An exposed patch of small, mostly uncharged side chains poses a particular chemical problem. Alanine and glycine give a partner little to hold, so a binder must fit closely against them while also accommodating any charges and backbone groups nearby. The site considered here, on an exonuclease domain-containing protein from Alphaproteobacteria, was of this kind: a helix rich in small residues beside a stretch of β-sheet, with aspartates around the edges. The structures were all predicted and every statement about binding was inferred from them, with nothing measured.

Target sequence: MLVDLEYTSWQGAMARGWSRPDEHRELVQIGAVHLDAGKGFSEIAALDILVRPERNPVLSDYFVALTGITNERLAAGGTDLPTALGALVGFSDGAPCHSNGADGAVVAENCALLAIDNPLPETQWRDIAPALQDLLGRREVSSADIPALLGLPAPGPAHDALADARAIAAGLRHWRLRGVI

Starting binder, a 66-residue minibinder: MRRSRRKKKWKRKFFKRLEAIAKLSGGLSPRKVQSLKRVIERSDNPELLAQILQAVFRLIRARRRR

Co-folded model of the target and the binder:
């Protein structure tokens, strides 16, 4: 299962490592896909969940501009973190969570922040960033850039968690078709 | 705040759909059924519940074809 996350951010927060007192990486979107490895990594099913952050419940203008997730959309369609993670557990079907980065650490950080049990401990996650970097011959690979780097159409807008998970999936299909993986 | 007593009759169809999916050949493990039951109990968003159950159904259906 491929998973991508969008989480609260501010101008320069990544460079600061969210080090300001009120800066947290609170989940706002979970995107996930199951792929059929036996059918060339075709998509079986997808999940797209909006999550309401608790420490910083009002999305910054920077985050809205980056992701297109508005406060209005979040108020209408967002859910709480325990509900979102419960849905992801149910959707995982016992499969590992593969992510382009340490997304398991972000989930653990959110559970610790809200003092809830983590249903997806870090042992359930596989960071595939090293494999993607090797396949592309690049150090820092954004999931959203993978289709363009391979001459493929983008499956959706950048900084949308489901579209970014689908961008990785498009790369896997491309490499499978060429016998690379 | 609100007691769940006046619930949630609209949730009955989602619990029935989850049970139907769980009974399919190669269906859901007890742990996944329990996780999804908690999701249905907690959520007041019927569109979210429909999305989740459709996603899980598509996954189980794909396994049955193999």
């Amino acid at each position: 299962m491929l998973v991508d996350l969008e989480y609260t951010s501010w101008q320069g927060a990544m460079a600061r490592g969210w080090s300001r007192p009120d800066e947290h990486r609170e989940l706002v979107q979970i995107g996930a896909v199951h792929l059929d490895a036996g059918k060339g990594f075709s998509e079986i099913a997808a999940l797209d969940i909006l999550v309401r952050p608790e420490r910083n419940p009002v999305l910054s203008d920077y985050f809205v501009a980056l992701t297109g997730i508005t406060n209005e959309r979040l108020a209408a369609g967002g859910t709480d973190l325990p509900t979102a993670l419960g849905a992801l557990v149910g959707f995982s079907d016992g499969a590992p969570c593969h992510s382009n980065g340490a997304d398991g650490a972000v989930v653990a950080e959110n559970c610790a922040l809200l003092a809830i049990d983590n249903p997806l401990p870090e042992t359930q996650w596989r960071d595939i960033a090293p494999a993607l970097q090797d396949l592309l011959g690049r150090r820092e690979v954004s999931s959203a850039d993978i289709p363009a780097l391979l001459g493929l159409p983008a499956p959706g807008p950048a900084h949308d968690a489901l579209a970014d998970a689908r961008a990785i999936a498009a790369g896997l299909r491309h490499w499978r078709l060429r016998g690379v993986i | 705040m609100r007691r769940s007593r006046r619930k949630k009759k609209w949730k009955r169809k989602f619990f029935k759909r989850l049970e139907a999916i769980a009974k399919l050949s190669g269906g859901l493990s007890p742990r996944k059924v329990q996780s999804l039951k908690r999701v249905i109990e907690r959520s007041d968003n019927p569109e979210l519940l429909a999305q989740i159950l459709q996603a899980v159904f598509r996954l189980i259906r794909a396994r049955r074809r193999r």

The binder met the site mainly through its second and third helices. Each mutant was made from the best design so far, called the template, and was compared with it. Mutations always refer to the binder.

The mutation R66Q altered the binder's C-terminal residue, which formed a salt bridge with target D36. The calculation rated this mutant about level with the template, which was retained. The glutamine made no lasting contact with the target. A salt bridge at a chain end is probably mobile and well solvated, which could explain why losing it cost so little.

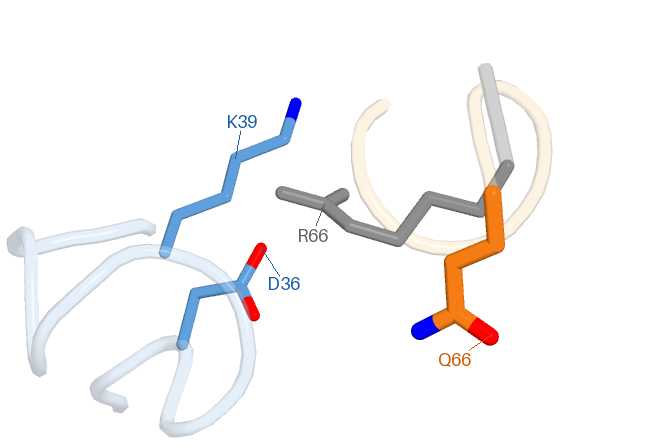
R66Q beside target D36 and K39, with the old side chain in gray, the new one in orange and target residues in blue. Only one of the repeated predictions is pictured each time, with dashes for its possible hydrogen bonds; only those that persist from model to model count as bonds in the text.

In helix 3, I52 rested against target A87, and I52T replaced it with a smaller, more polar residue. Predicted binding was essentially unchanged, and the mutation was not kept. Threonine still touched A87, and binder N45 gained a hydrogen bond to the backbone of target G77. Both side chains branch at the β-carbon, so threonine may have preserved enough of the shape.

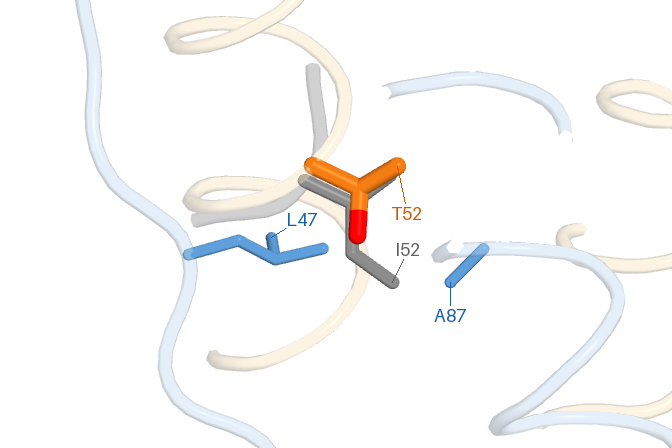
I52T with target L47 and A87.

R63, near the end of helix 3, formed a salt bridge with target D93. The R63H mutant was a poorer predicted binder, and its position on the target became uncertain. Histidine is shorter than arginine and mostly neutral at physiological pH, so it probably could not maintain the ion pair. Set beside R66Q, this suggested that salt bridges at one interface can differ in value.

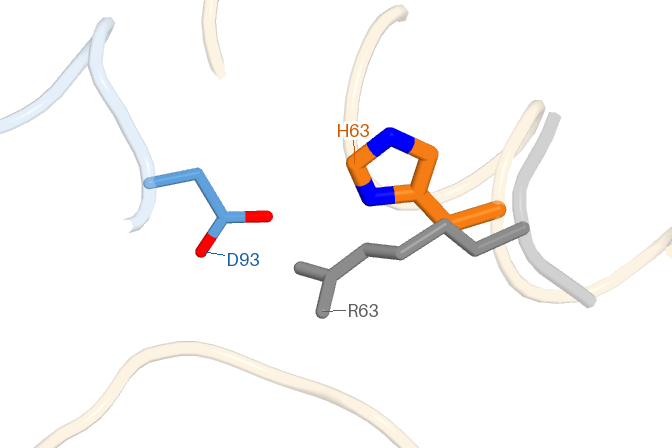
R63H with target D93.

L48M exchanged a branched hydrophobic side chain for a linear one, early in helix 3, where the leucine lay against target I49 and T79. The calculation strongly disfavored it and gave no reliable arrangement of the complex. Since methionine is also hydrophobic, the likely requirement was leucine's compact shape, although so large an effect was hard to explain from the contacts alone.

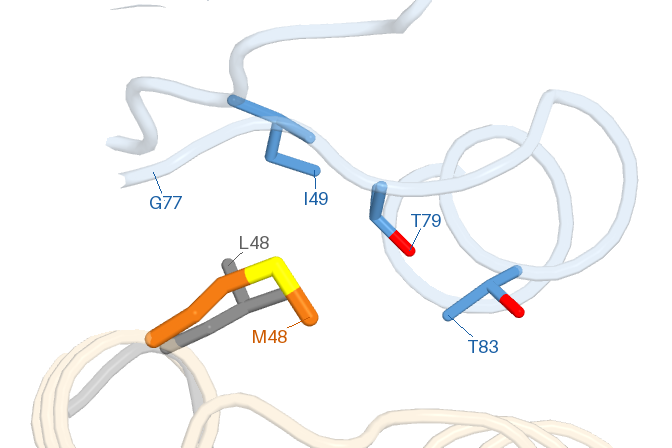
L48M among target I49, G77, T79 and T83.

L59, also in helix 3, touched target H34 and D93, and L59R put a positive charge there. This made a poorer predicted binder, one that could not be placed with confidence. Arginine might in principle pair with D93, but its long, charged side chain apparently could not substitute for leucine's nonpolar packing.

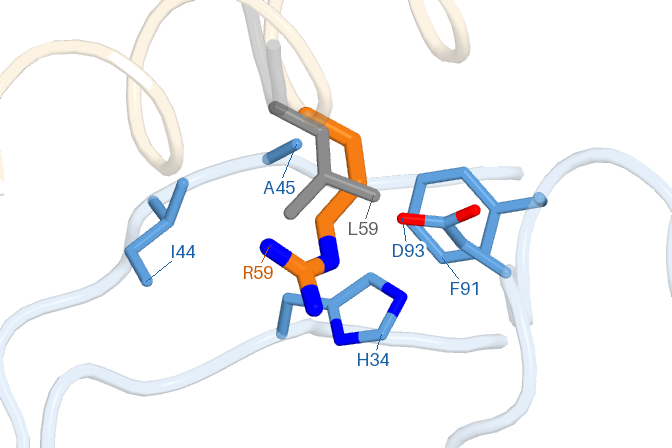
L59R with target H34, I44, A45, F91 and D93.

Its neighbor R58 only grazed target I44 and A45. The mutation R58M, which kept a long side chain but removed the charge, was disfavored by the calculation, and the binding geometry was left in doubt. Such light contacts did not account for the loss. The target carries a net negative charge, so the arginine may have contributed attraction at longer range.

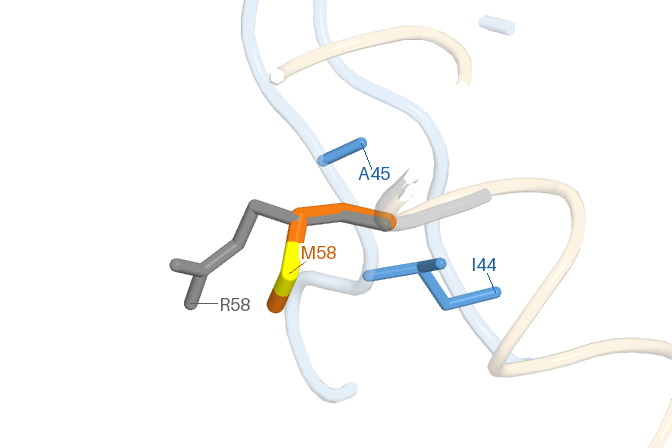
R58M beside target I44 and A45.

N45 sat in the loop between helices 2 and 3, at the fringe of target A76 and G77. With N45E, the design became a much poorer predicted binder and had no dependable placement. Asparagine often helps to shape a turn or cap the start of a helix, and glutamate may have disturbed such a role while adding an unsuitable charge.

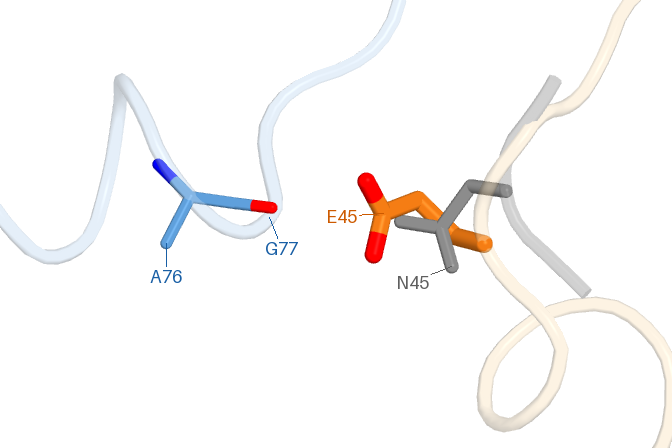
N45E near target A76 and G77.

L59S returned to the leucine that contacted target H34 and D93, this time with a small polar residue. The mutant was heavily disfavored, and the model did not settle on a way to dock it. Serine removes most of leucine's hydrocarbon surface, whereas arginine has an aliphatic stem, which may be why serine fared worse.

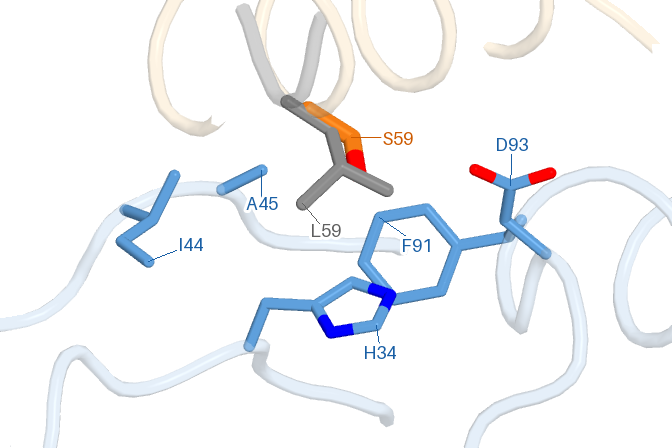
L59S with target H34, I44, A45, F91 and D93.

Q51 reached from helix 3 to form a hydrogen bond with the backbone of target D48. Q51N shortened it by one methylene group. The result was a far poorer predicted binder, with an unresolved binding mode. A backbone group in a strand has little freedom to move toward its partner, so the same amide on a shorter stem may have fallen out of reach.

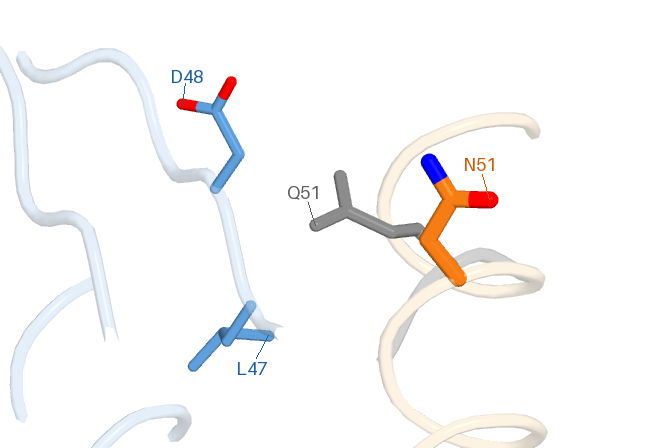
Q51N beside target L47 and D48.

L59D placed a carboxylate where leucine had met target H34 and D93. The calculation disfavored it by a wide margin and yielded no trustworthy complex. Aspartate is short, costly to remove from water and likely to repel D93. Taken together, the arginine, serine and aspartate mutants pointed to a need for nonpolar bulk at this position.

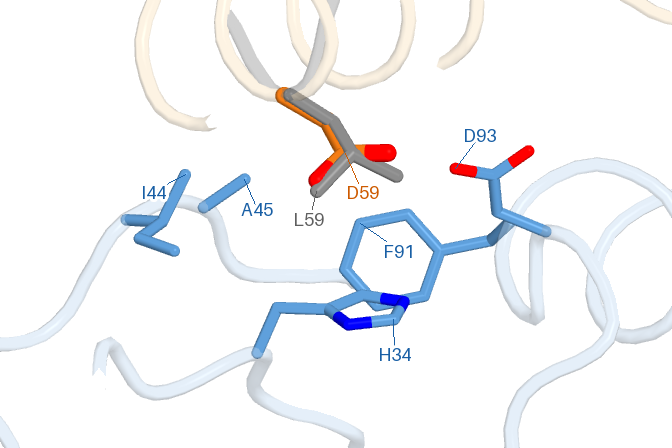
L59D, laid onto the template's pose, with target H34, I44, A45, F91 and D93.

R58E reversed the charge of the arginine that brushed target I44 and A45. This mutant was a much poorer predicted binder, and its orientation on the target was unclear. Removing the charge had hurt and reversing it hurt more, an order consistent with an electrostatic role near an acidic target.

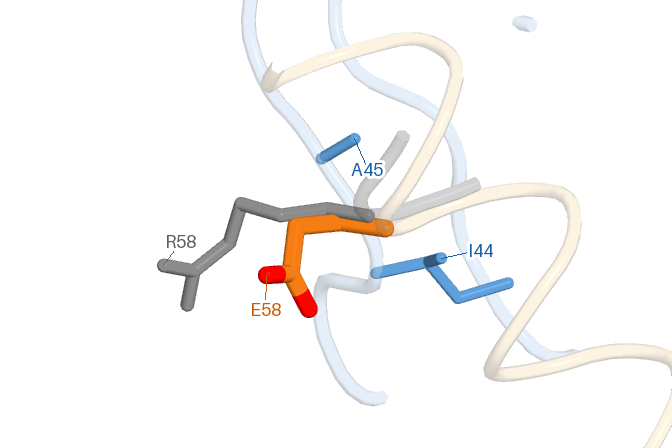
R58E beside target I44 and A45.

In helix 2, V39 nestled against T83, G86 and A87 of the target helix. The mutation V39H was strongly disfavored, and no convincing docked structure emerged. Glycine and alanine allow two helices to approach closely, and a larger, polar imidazole ring probably could not fit in the space that valine had filled.

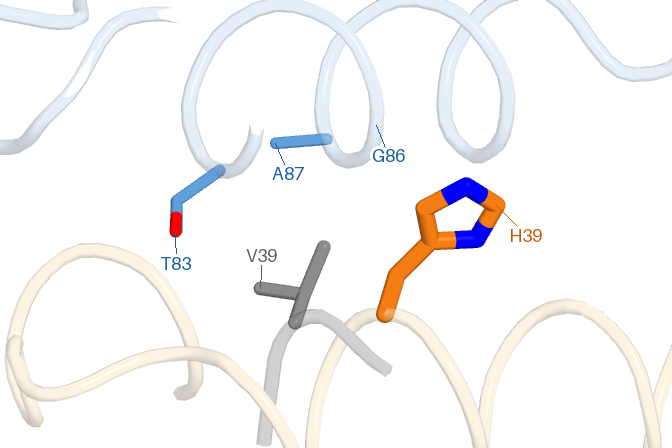
V39H against target T83, G86 and A87.

N45K introduced a positive charge at the loop position that skimmed target A76 and G77. It gave a poorer predicted binder, though the drop was smaller than with glutamate, and the placement was again unreliable. Because both charges were disfavored, charge sign alone could not be the explanation. Asparagine's small size or its effect on the loop was a more plausible common cause.

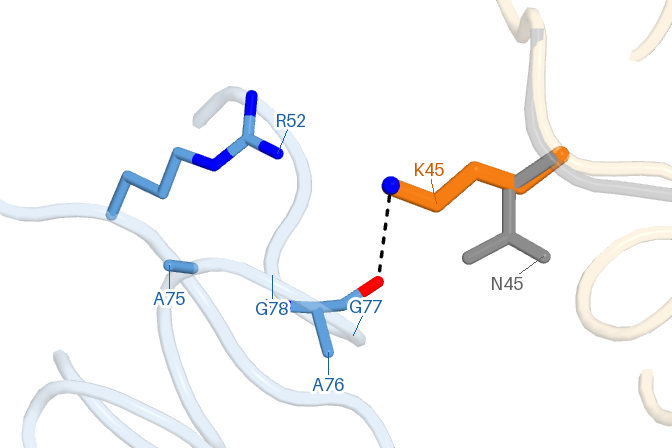
N45K near target R52, A75, A76, G77 and G78.

R42, in helix 2, made only glancing contact with target P82 and T83. R42K kept its positive charge while changing the group that carried it. The calculation came out strongly against this mutant and could not position it securely. The template's contacts did not explain this, but arginine's flat guanidinium group offers packing and hydrogen-bond geometries that lysine cannot reproduce.

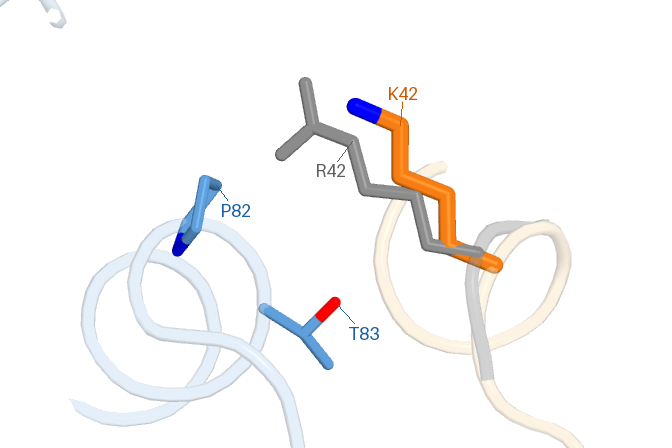
R42K beside target P82 and T83.

Q51V put a nonpolar residue in place of the glutamine that bonded to the backbone of target D48. It was a far poorer predicted binder, with no well-defined fit to the target. Valine has no side-chain group for hydrogen bonding and is less suited to a helix. As with asparagine, the result suggested that this position needed both polarity and reach.

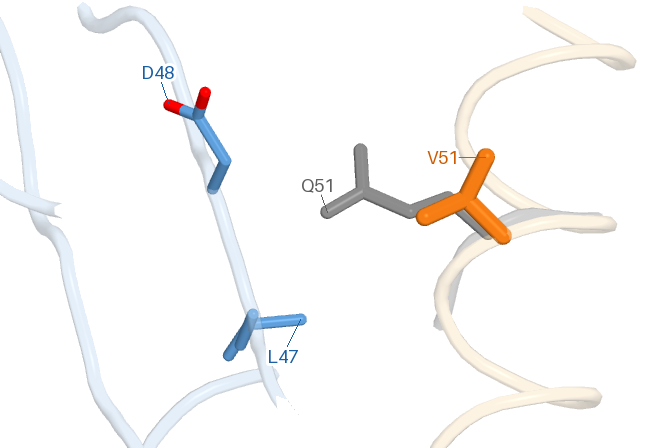
Q51V, laid onto the template's pose, with target L47 and D48.

F57, in helix 3, had no persistent contact with the target, and F57G removed its side chain entirely. The calculation favored this mutant, and it became the new template. The glycine made no contact either, but binder R42 now lay against target P82 and formed a hydrogen bond with T83. Glycine usually destabilizes helices, so the benefit was presumably indirect, perhaps a small shift in how the binder's helices sat together.

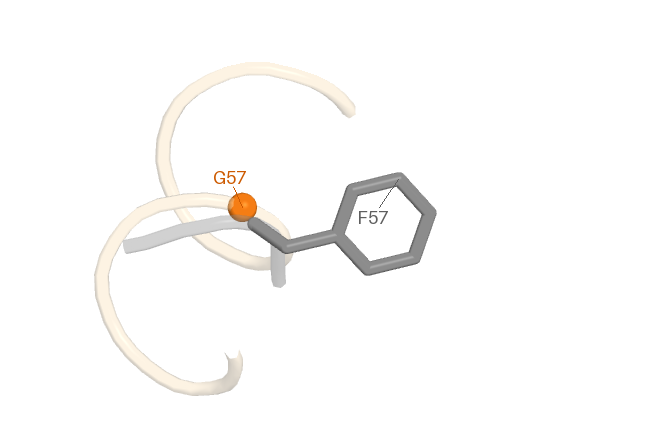
F57G, with no target residue close enough to be drawn.

In this template, R31 of helix 2 donated a hydrogen bond to the backbone of target P119. The R31L mutant was neither favored nor disfavored to any clear degree, and it was not carried forward. Leucine held no regular contact with the target, and the hydrogen bond from binder R42 to target T83 also disappeared. Neither bond seemed essential, possibly because water could replace them at the rim of the site.

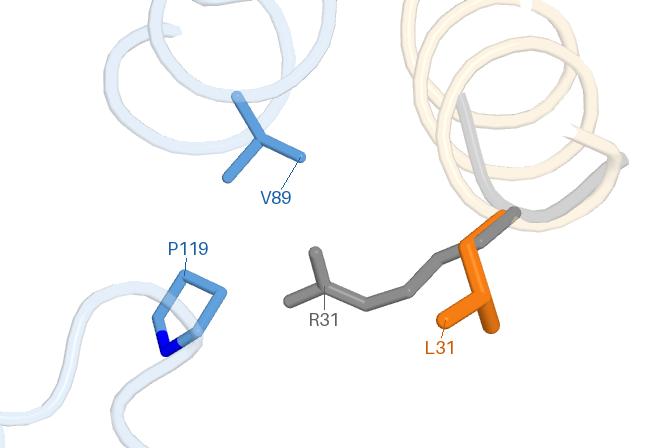
R31L near target V89 and P119.

K32, in helix 2, lay against target G90 and D93, and K32A trimmed its side chain to a methyl group. This mutant was a much better predicted binder and became the template. Alanine kept the contacts with G90 and D93, while binder S29 gained hydrogen bonds to D93 through both its backbone and its side chain. Although lysine beside aspartate looks complementary, its bulk may have kept the preceding loop from reaching the carboxylate.

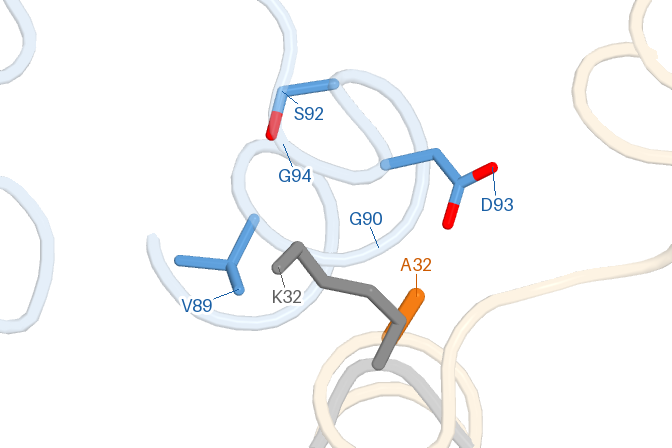
K32A with target V89, G90, S92, D93 and G94.

The best design overall carried F57G and K32A. It was a far better predicted binder than the starting design, and its interface was modelled with confidence.

Final sequence: MRRSRRKKKWKRKFFKRLEAIAKLSGGLSPRAVQSLKRVIERSDNPELLAQILQAVGRLIRARRRR

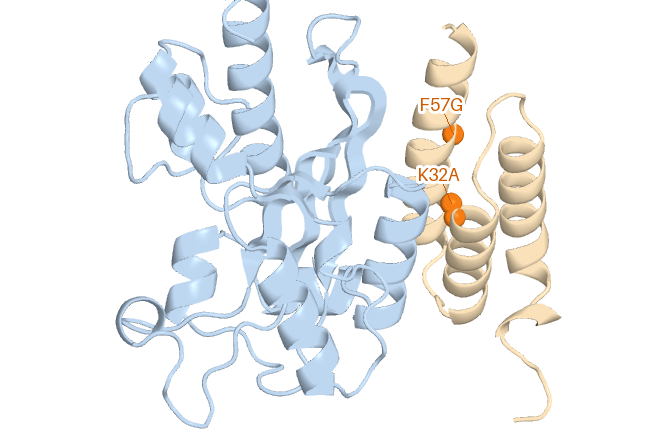
The final complex, with the target in pale blue, the binder in pale orange and the side chains that differ from the start as orange spheres.

For this target, the predictions favored compact nonpolar side chains against the helix running through T83, G86, A87, G90 and F91. Binder A32, L36, V39, I52, A55 and V56 covered that surface, with a small residue preferred at 32 and threonine tolerated at 52. Leucine was favored over the alternatives tried at 48, against target T79, and at 59, against target H34. Away from the interface, glycine was favored over phenylalanine at 57.

The polar focus was target D93, which took hydrogen bonds from binder S29 and a salt bridge from R63. Arginine was also preferred at binder position 58 and at 42, where it ended up against target P82 and paired with D80. The calculation favored asparagine at 45 and glutamine at 51, although the glutamine's bond to target D48 was not among the final contacts. The outlying contacts of binder R31 and R66 each appeared dispensable.

The predictions argued against a bulky polar ring at 39, polar or charged residues at 59, loss of positive charge at 58 or 63, and either charge at 45. They also warned against assuming that a similar side chain would serve, since methionine at 48, asparagine at 51 and lysine at 42 were all strongly disfavored.